# Reshaping a nanobody against a Bartonella cobalamin biosynthesis protein

Our target is a cobalamin biosynthesis protein from an unclassified Bartonella, possibly just one domain of it: MMCDIIKKKYCLAVGASSKANNIDAVKELQQALDGLEIQFSFIATLDKFRHSVWLPYLESYFAVPIFLLPISSLQKHQPHIEKPSMKVFQETGYYGIAEALALAAFDGNAKLIVPKTVCCGFTYAIACENF

Our starting nanobody, numbered sequentially along its chain, is: QVQLQESGGGLVQPGGSLRLSCAASGFTIERSIMGWFRQAPGKEREFVAASYGFRPRTNYADSVKGRFTISTDNAKNTVYLQMNSLNSGDTAVYYCAAERGRFGERFDEEDVDYWGQGTQVTVSS

Every structure and every effect on binding here is a computer prediction, and none is measured.

## The CDR2 and CDR3 loops

We begin with p.Phe54Tyr and p.Pro56Tyr in CDR2, plus p.Gly104Glu in CDR3. Once these are introduced, the predicted interaction weakens relative to the parent, our starting design. Neither molecule settles convincingly on the target, so contacts cannot explain the drop.

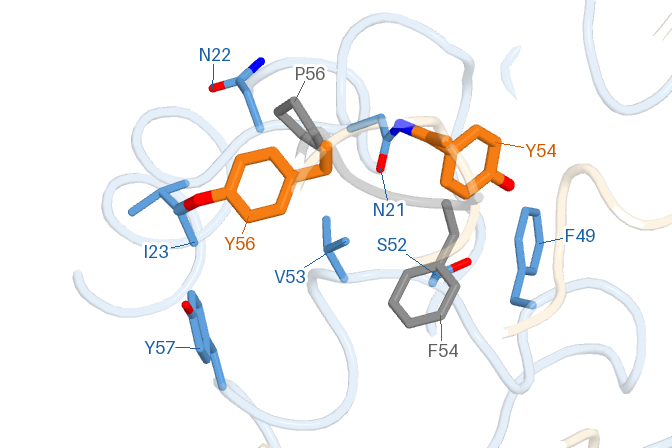
Here are p.Phe54Tyr and p.Pro56Tyr near target Ile23, Phe49 and Tyr57, with the parent overlaid on the new pose, old side chains gray, new ones orange and target residues blue. Only one of the repeated predictions is pictured each time, with dashes for its possible hydrogen bonds; the text counts only contacts that most of the models share.

With p.Gly53Tyr in CDR2 and p.Phe103Val and p.Gly104Gln in CDR3, the binder is predicted to underperform the parent. Its placement is again uncertain. Replacing glycines may restrict the loops, but we cannot separate these mutations.

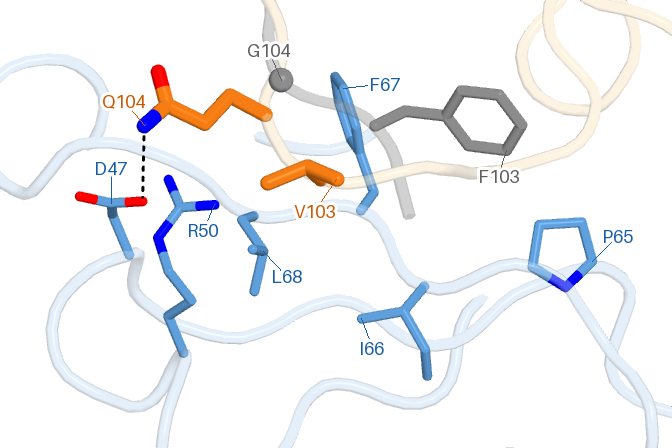
We see p.Phe103Val and p.Gly104Gln beside target Arg50 and Pro65 through Leu68.

The CDR3 variant p.Arg102Lys, modelled with the target, is seemingly a weaker binder. Lysine keeps the charge and gives up arginine's flat guanidinium group, though without a reliable pose we cannot say why that matters.

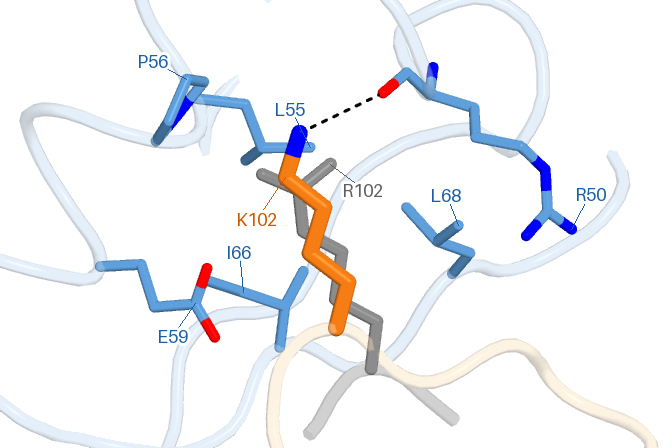
This is p.Arg102Lys among target Arg50, Leu55, Glu59 and Leu68.

Once p.Phe103Val is introduced alone in CDR3, the predicted interaction stays about the same. Trading the ring for a small branched side chain leaves the complex unresolved, and we keep the starting design.

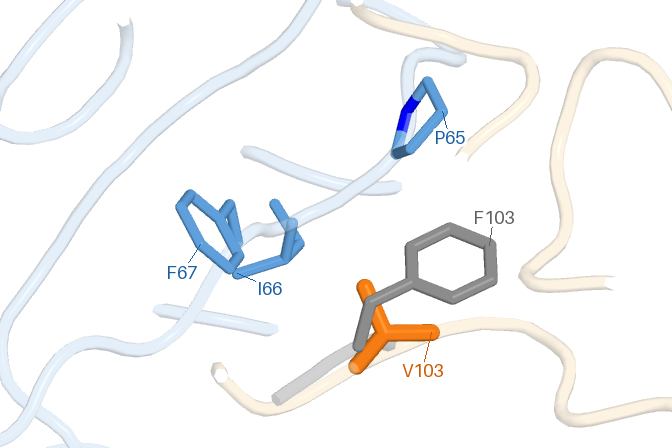
Here p.Phe103Val appears with target Pro65, Ile66 and Phe67.

With p.Arg55Ala in CDR2, the binder is predicted to outperform the parent. We now have a credible pose, in which Ala55 rests against target Phe42. A long, charged side chain was probably a poor fit for this nonpolar spot. This candidate becomes the parent.

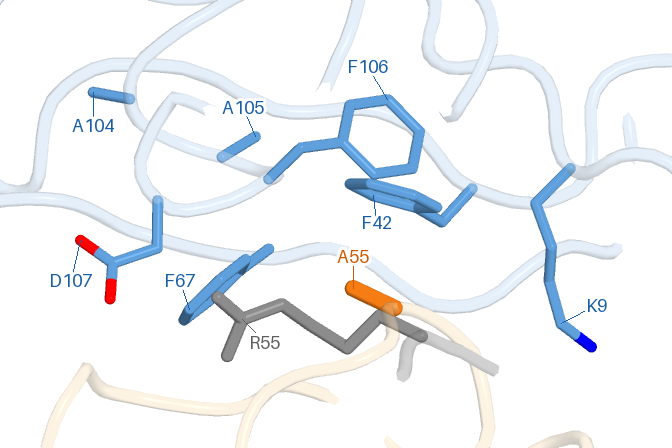
We see p.Arg55Ala near target Lys9, Phe42 and Phe67.

## Around target Phe42, Pro65 and Phe67

The CDR1 variant p.Arg31Tyr is seemingly a weaker binder in the model. The parent's Arg31 hydrogen-bonds to the backbone of target Ala63 and lies against Pro65. With tyrosine, the whole pose becomes doubtful, perhaps because a rigid ring fits this loop less easily than a flexible chain. We keep arginine.

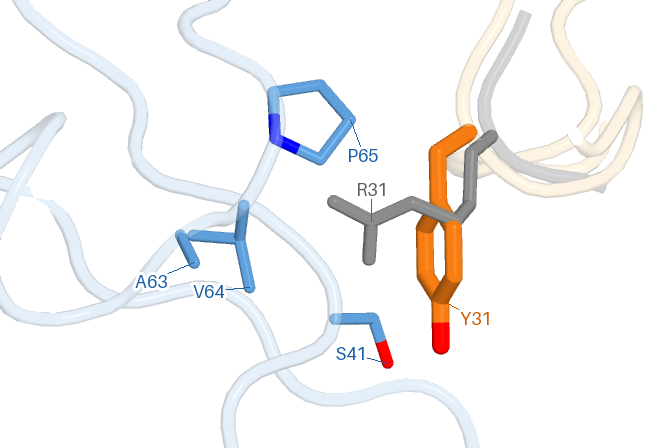
This is p.Arg31Tyr beside target Ala63, Val64 and Pro65.

Once p.Phe54Ile and p.Ala55Ile in CDR2 join p.Phe103Leu in CDR3, the predicted interaction strengthens greatly. The binder's Phe54 covered target Phe42, Pro65 and Phe67. Now Ile54 meets Lys9 and Pro65, while Ile55 spans Phe42 and Phe67. Leu103 gives up the contact with Pro65 but keeps its backbone hydrogen bonds to target Ile66 and Leu68.

Nearby, binder Pro56, Arg102 and Glu105 gain packing against target Phe42, Leu68 and Phe67, respectively, although binder Glu30 loses its salt bridge to Lys9. The aliphatic side chains may let both loops sit more snugly. We carry all three forward, without crediting any one from this result.

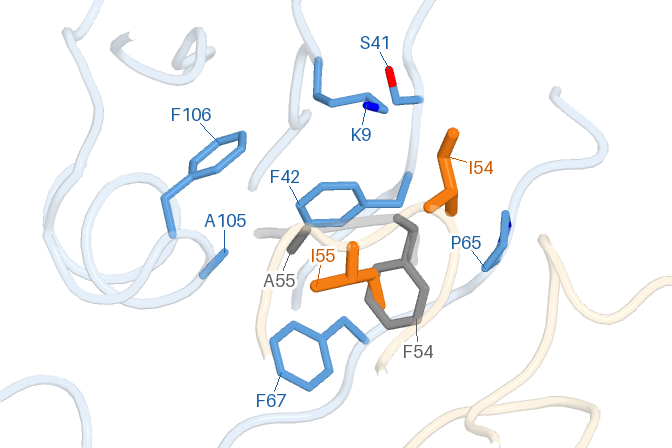
Here p.Phe54Ile and p.Ala55Ile face target Lys9, Phe42, Pro65 and Phe67.

With the CDR3 reversal p.Leu103Phe, the binder is predicted to underperform its new parent. The ring regains target Pro65, but binder Tyr52 loses contact with Phe67, and binder Glu105 loses its backbone hydrogen bond to Leu68. So leucine itself helps in this setting, plausibly by leaving room for those other contacts, and it stays.

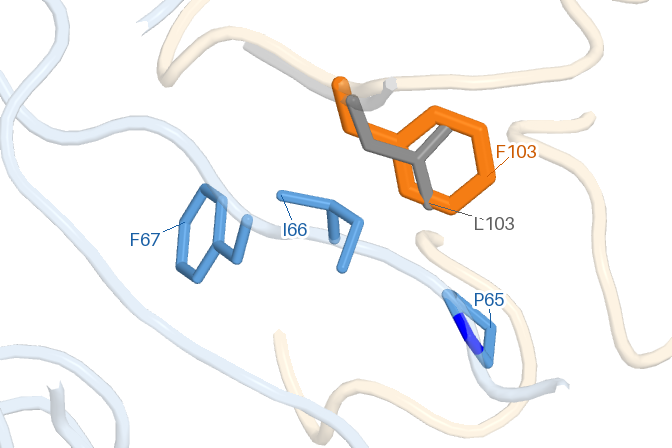
We see p.Leu103Phe next to target Pro65, Ile66 and Phe67.

The CDR2 variant p.Arg57Phe is seemingly a much weaker binder in the model. Arg57 lies against target Phe67, and you might expect another ring to do that job. Instead, we lose any dependable pose. The position may need arginine's reach and polar tip, so we keep it.

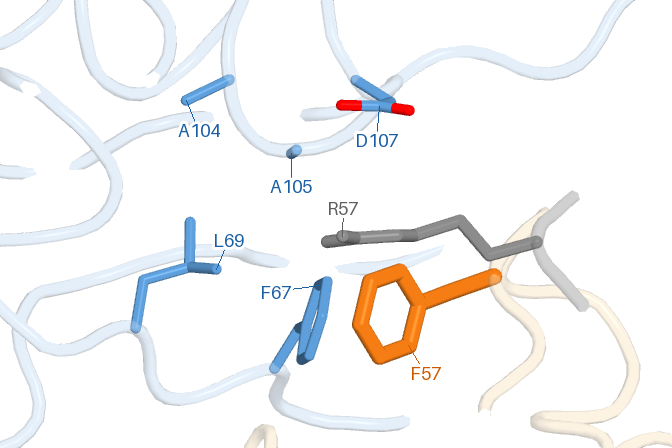
This is p.Arg57Phe with target Phe67, Ala104, Ala105 and Asp107.

Once p.Arg31Gln is introduced in CDR1, the predicted interaction is essentially unchanged. Glutamine still touches target Pro65, but loses arginine's contact with Val64 and its hydrogen bond to Ala63. That bond therefore looks dispensable, which suggests tyrosine's earlier trouble was its shape. The parent stays.

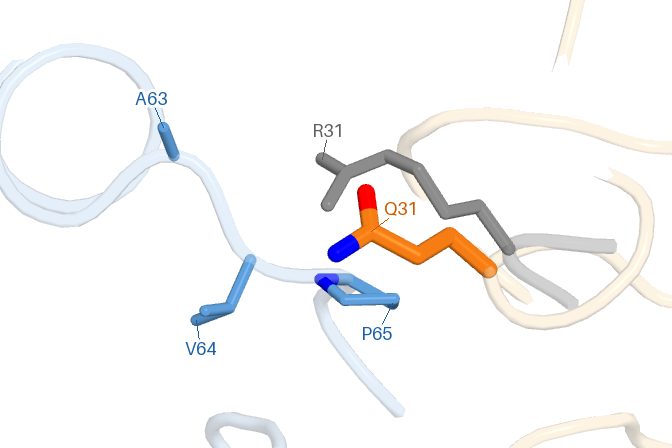
Here p.Arg31Gln sits by target Ala63, Val64 and Pro65.

## The target strand at Ile66 to Leu69 and the neighbouring helix

With p.Arg57Leu in CDR2 and p.Arg102Tyr and p.Glu105Ser in CDR3, the binder is predicted to fall far below the parent. In the parent, Arg57 contacts target Phe67. Arg102 forms a salt bridge with target Glu59, hydrogen-bonds to the Arg50 backbone, and leans on Leu55, Ile66 and Leu68. Glu105 packs against target Phe67 and Pro70, hydrogen-bonds to Ser73, and pairs backbones with Leu68. The candidate has no trustworthy pose, and any of these mutations could be responsible.

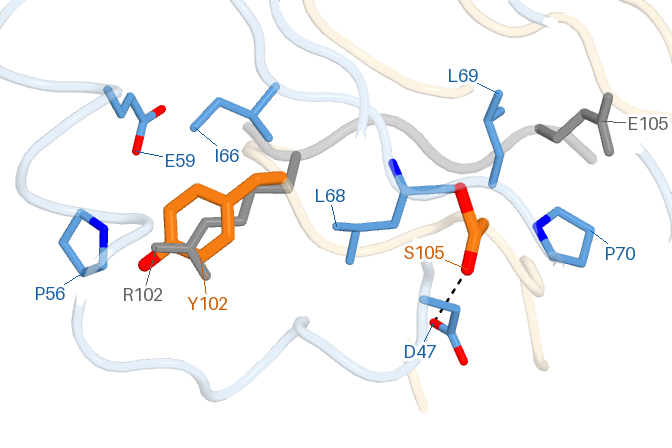
We see p.Arg102Tyr and p.Glu105Ser near target Glu59, Ile66, Leu68 and Pro70.

The variant combining p.Ile54Tyr and p.Arg57Leu in CDR2 with p.Arg102Met in CDR3 is seemingly a far weaker binder in the model. Its placement is unreliable too, so we cannot confirm the packing of residue 54 on target Lys9 and Pro65, or any contact from the other mutated positions. Notice that each candidate lacking Arg57 has lost its pose. That makes leucine a suspect, though it is not isolated. We keep the parent.

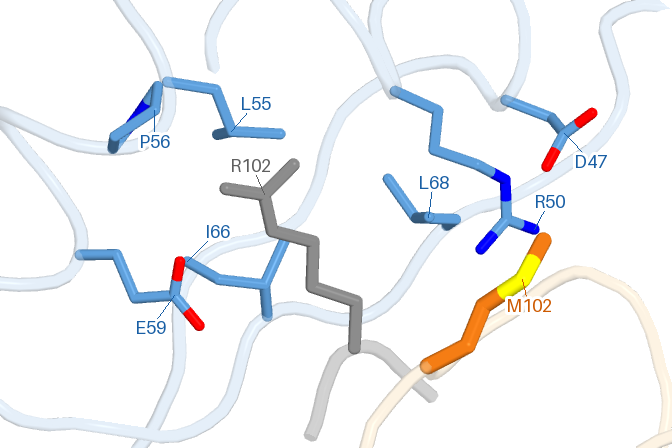
This is p.Arg102Met, overlaid on the parent's pose, among target Arg50, Leu55, Glu59 and Leu68.

Once p.Arg102Tyr is introduced alone in CDR3, the predicted interaction strengthens. The salt bridge to target Glu59 and the hydrogen bond to Arg50 disappear, yet the ring packs against Arg50, Leu55, Glu59, Ile66 and Leu68. A broad, flat group seems to suit this largely nonpolar patch between helix and strand, which would also fit lysine's poor showing. The earlier loss with Tyr102 thus probably came from its companion mutations. This is our new parent.

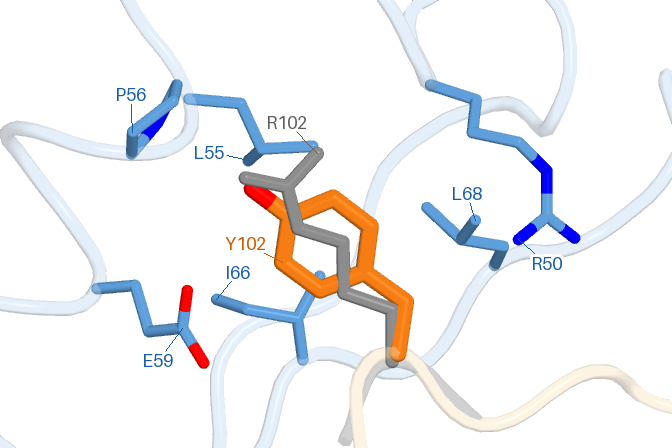
Here p.Arg102Tyr is surrounded by target Arg50, Leu55, Glu59, Ile66 and Leu68.

## The rim of the interface and the Phe67 patch

With p.Glu99Gln, p.Arg100Glu and p.Gly104Thr in CDR3, the binder is predicted to outperform the parent. Positions 99 and 100 make no lasting target contact before or after. Gly104 only grazes target Phe67 and Leu68, and threonine adds a glancing touch on Arg50. Elsewhere, binder Pro56 gains target Lys9, while binder Arg57 loses a hydrogen bond to the Ala105 backbone. These contacts do not really explain the gain, which might reflect loop shape. All three mutations go forward.

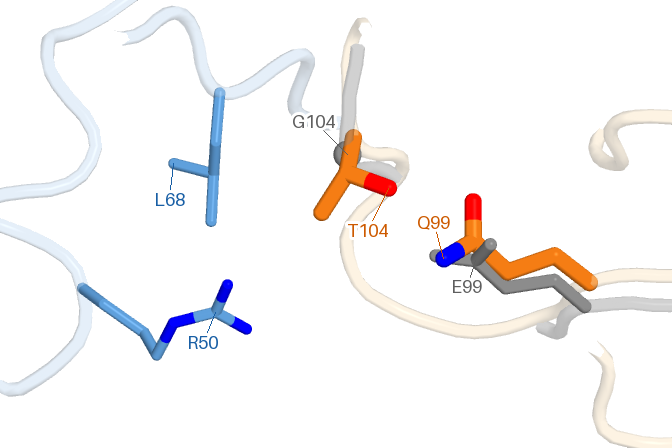
We see p.Gly104Thr and p.Glu99Gln with target Arg50 and Leu68.

The variant carrying p.Arg31Tyr in CDR1 with p.Tyr52Trp and p.Ile55Leu in CDR2 is seemingly a much weaker binder in the model. Tyr31 keeps target Pro65 but loses Ala63 and Val64. Trp52 no longer holds target Phe67 as tyrosine did, while Leu55 preserves the contacts with Phe42 and Phe67.

Binder Ile54 gains contacts with target Lys9 and Ser41, and Leu103 reaches Phe67. However, binder Pro56 leaves Lys9 and Glu129, and Arg57 loses its hydrogen bond to the Ala104 backbone. The added bulk may shift CDR2, but we cannot blame one mutation. The parent stays.

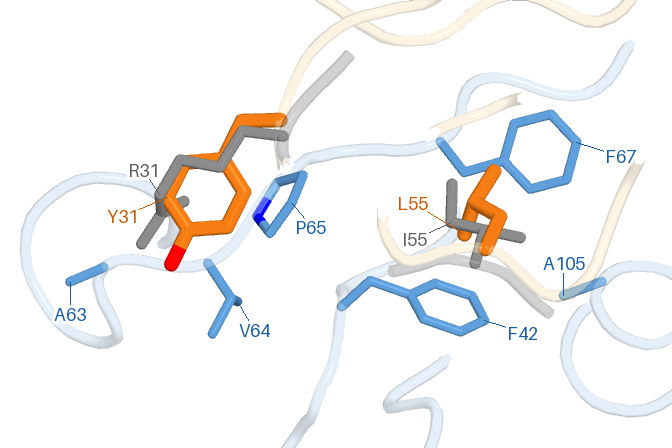
Here p.Ile55Leu and p.Arg31Tyr appear with target Phe42, Ala63, Pro65 and Phe67.

## The whole interface

The best design combines p.Phe54Ile, p.Arg55Ile, p.Glu99Gln, p.Arg100Glu, p.Arg102Tyr, p.Phe103Leu and p.Gly104Thr. It has a confidently modelled interface and is predicted to bind far better than the start.

Its sequence is: QVQLQESGGGLVQPGGSLRLSCAASGFTIERSIMGWFRQAPGKEREFVAASYGIIPRTNYADSVKGRFTISTDNAKNTVYLQMNSLNSGDTAVYYCAAQEGYLTERFDEEDVDYWGQGTQVTVSS

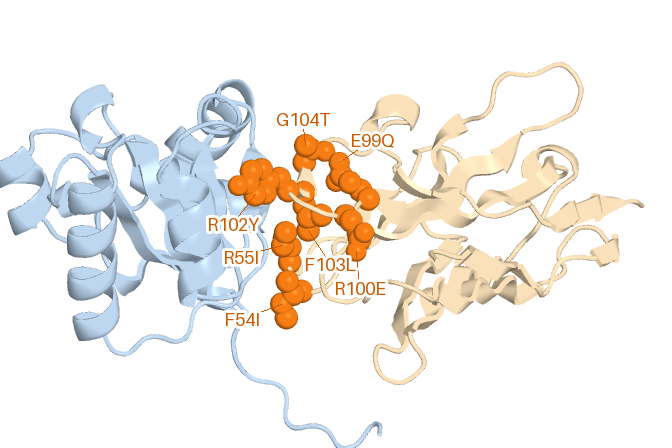
This is the whole final complex, with the target pale blue, the binder pale orange and side chains that differ from the start as orange spheres.

So what does this target want? The predictions favor nonpolar cover over its Phe42, Pro65 and Phe67, supplied by the binder's Tyr52, Ile54, Ile55 and Pro56. They favor arginine at binder position 57, where it touches target Phe67 and Asp107 and hydrogen-bonds to the Ala104 backbone.

In CDR3, they favor backbone pairing with target Ile66 and Leu68 through Leu103 and Glu105, with Glu105 also bonding to target Ser73. Beside these, they prefer tyrosine at binder position 102, against target Leu55 and that same strand, even at the cost of a salt bridge. At binder position 31, a flexible polar side chain, arginine or glutamine, appears sufficient.

The predictions argue against arginine at binder position 55, lysine at 102, tyrosine at 31, phenylalanine at 103 and a hydrophobic replacement for Arg57. Tryptophan at 52 is suspect too, though we see it only alongside other mutations.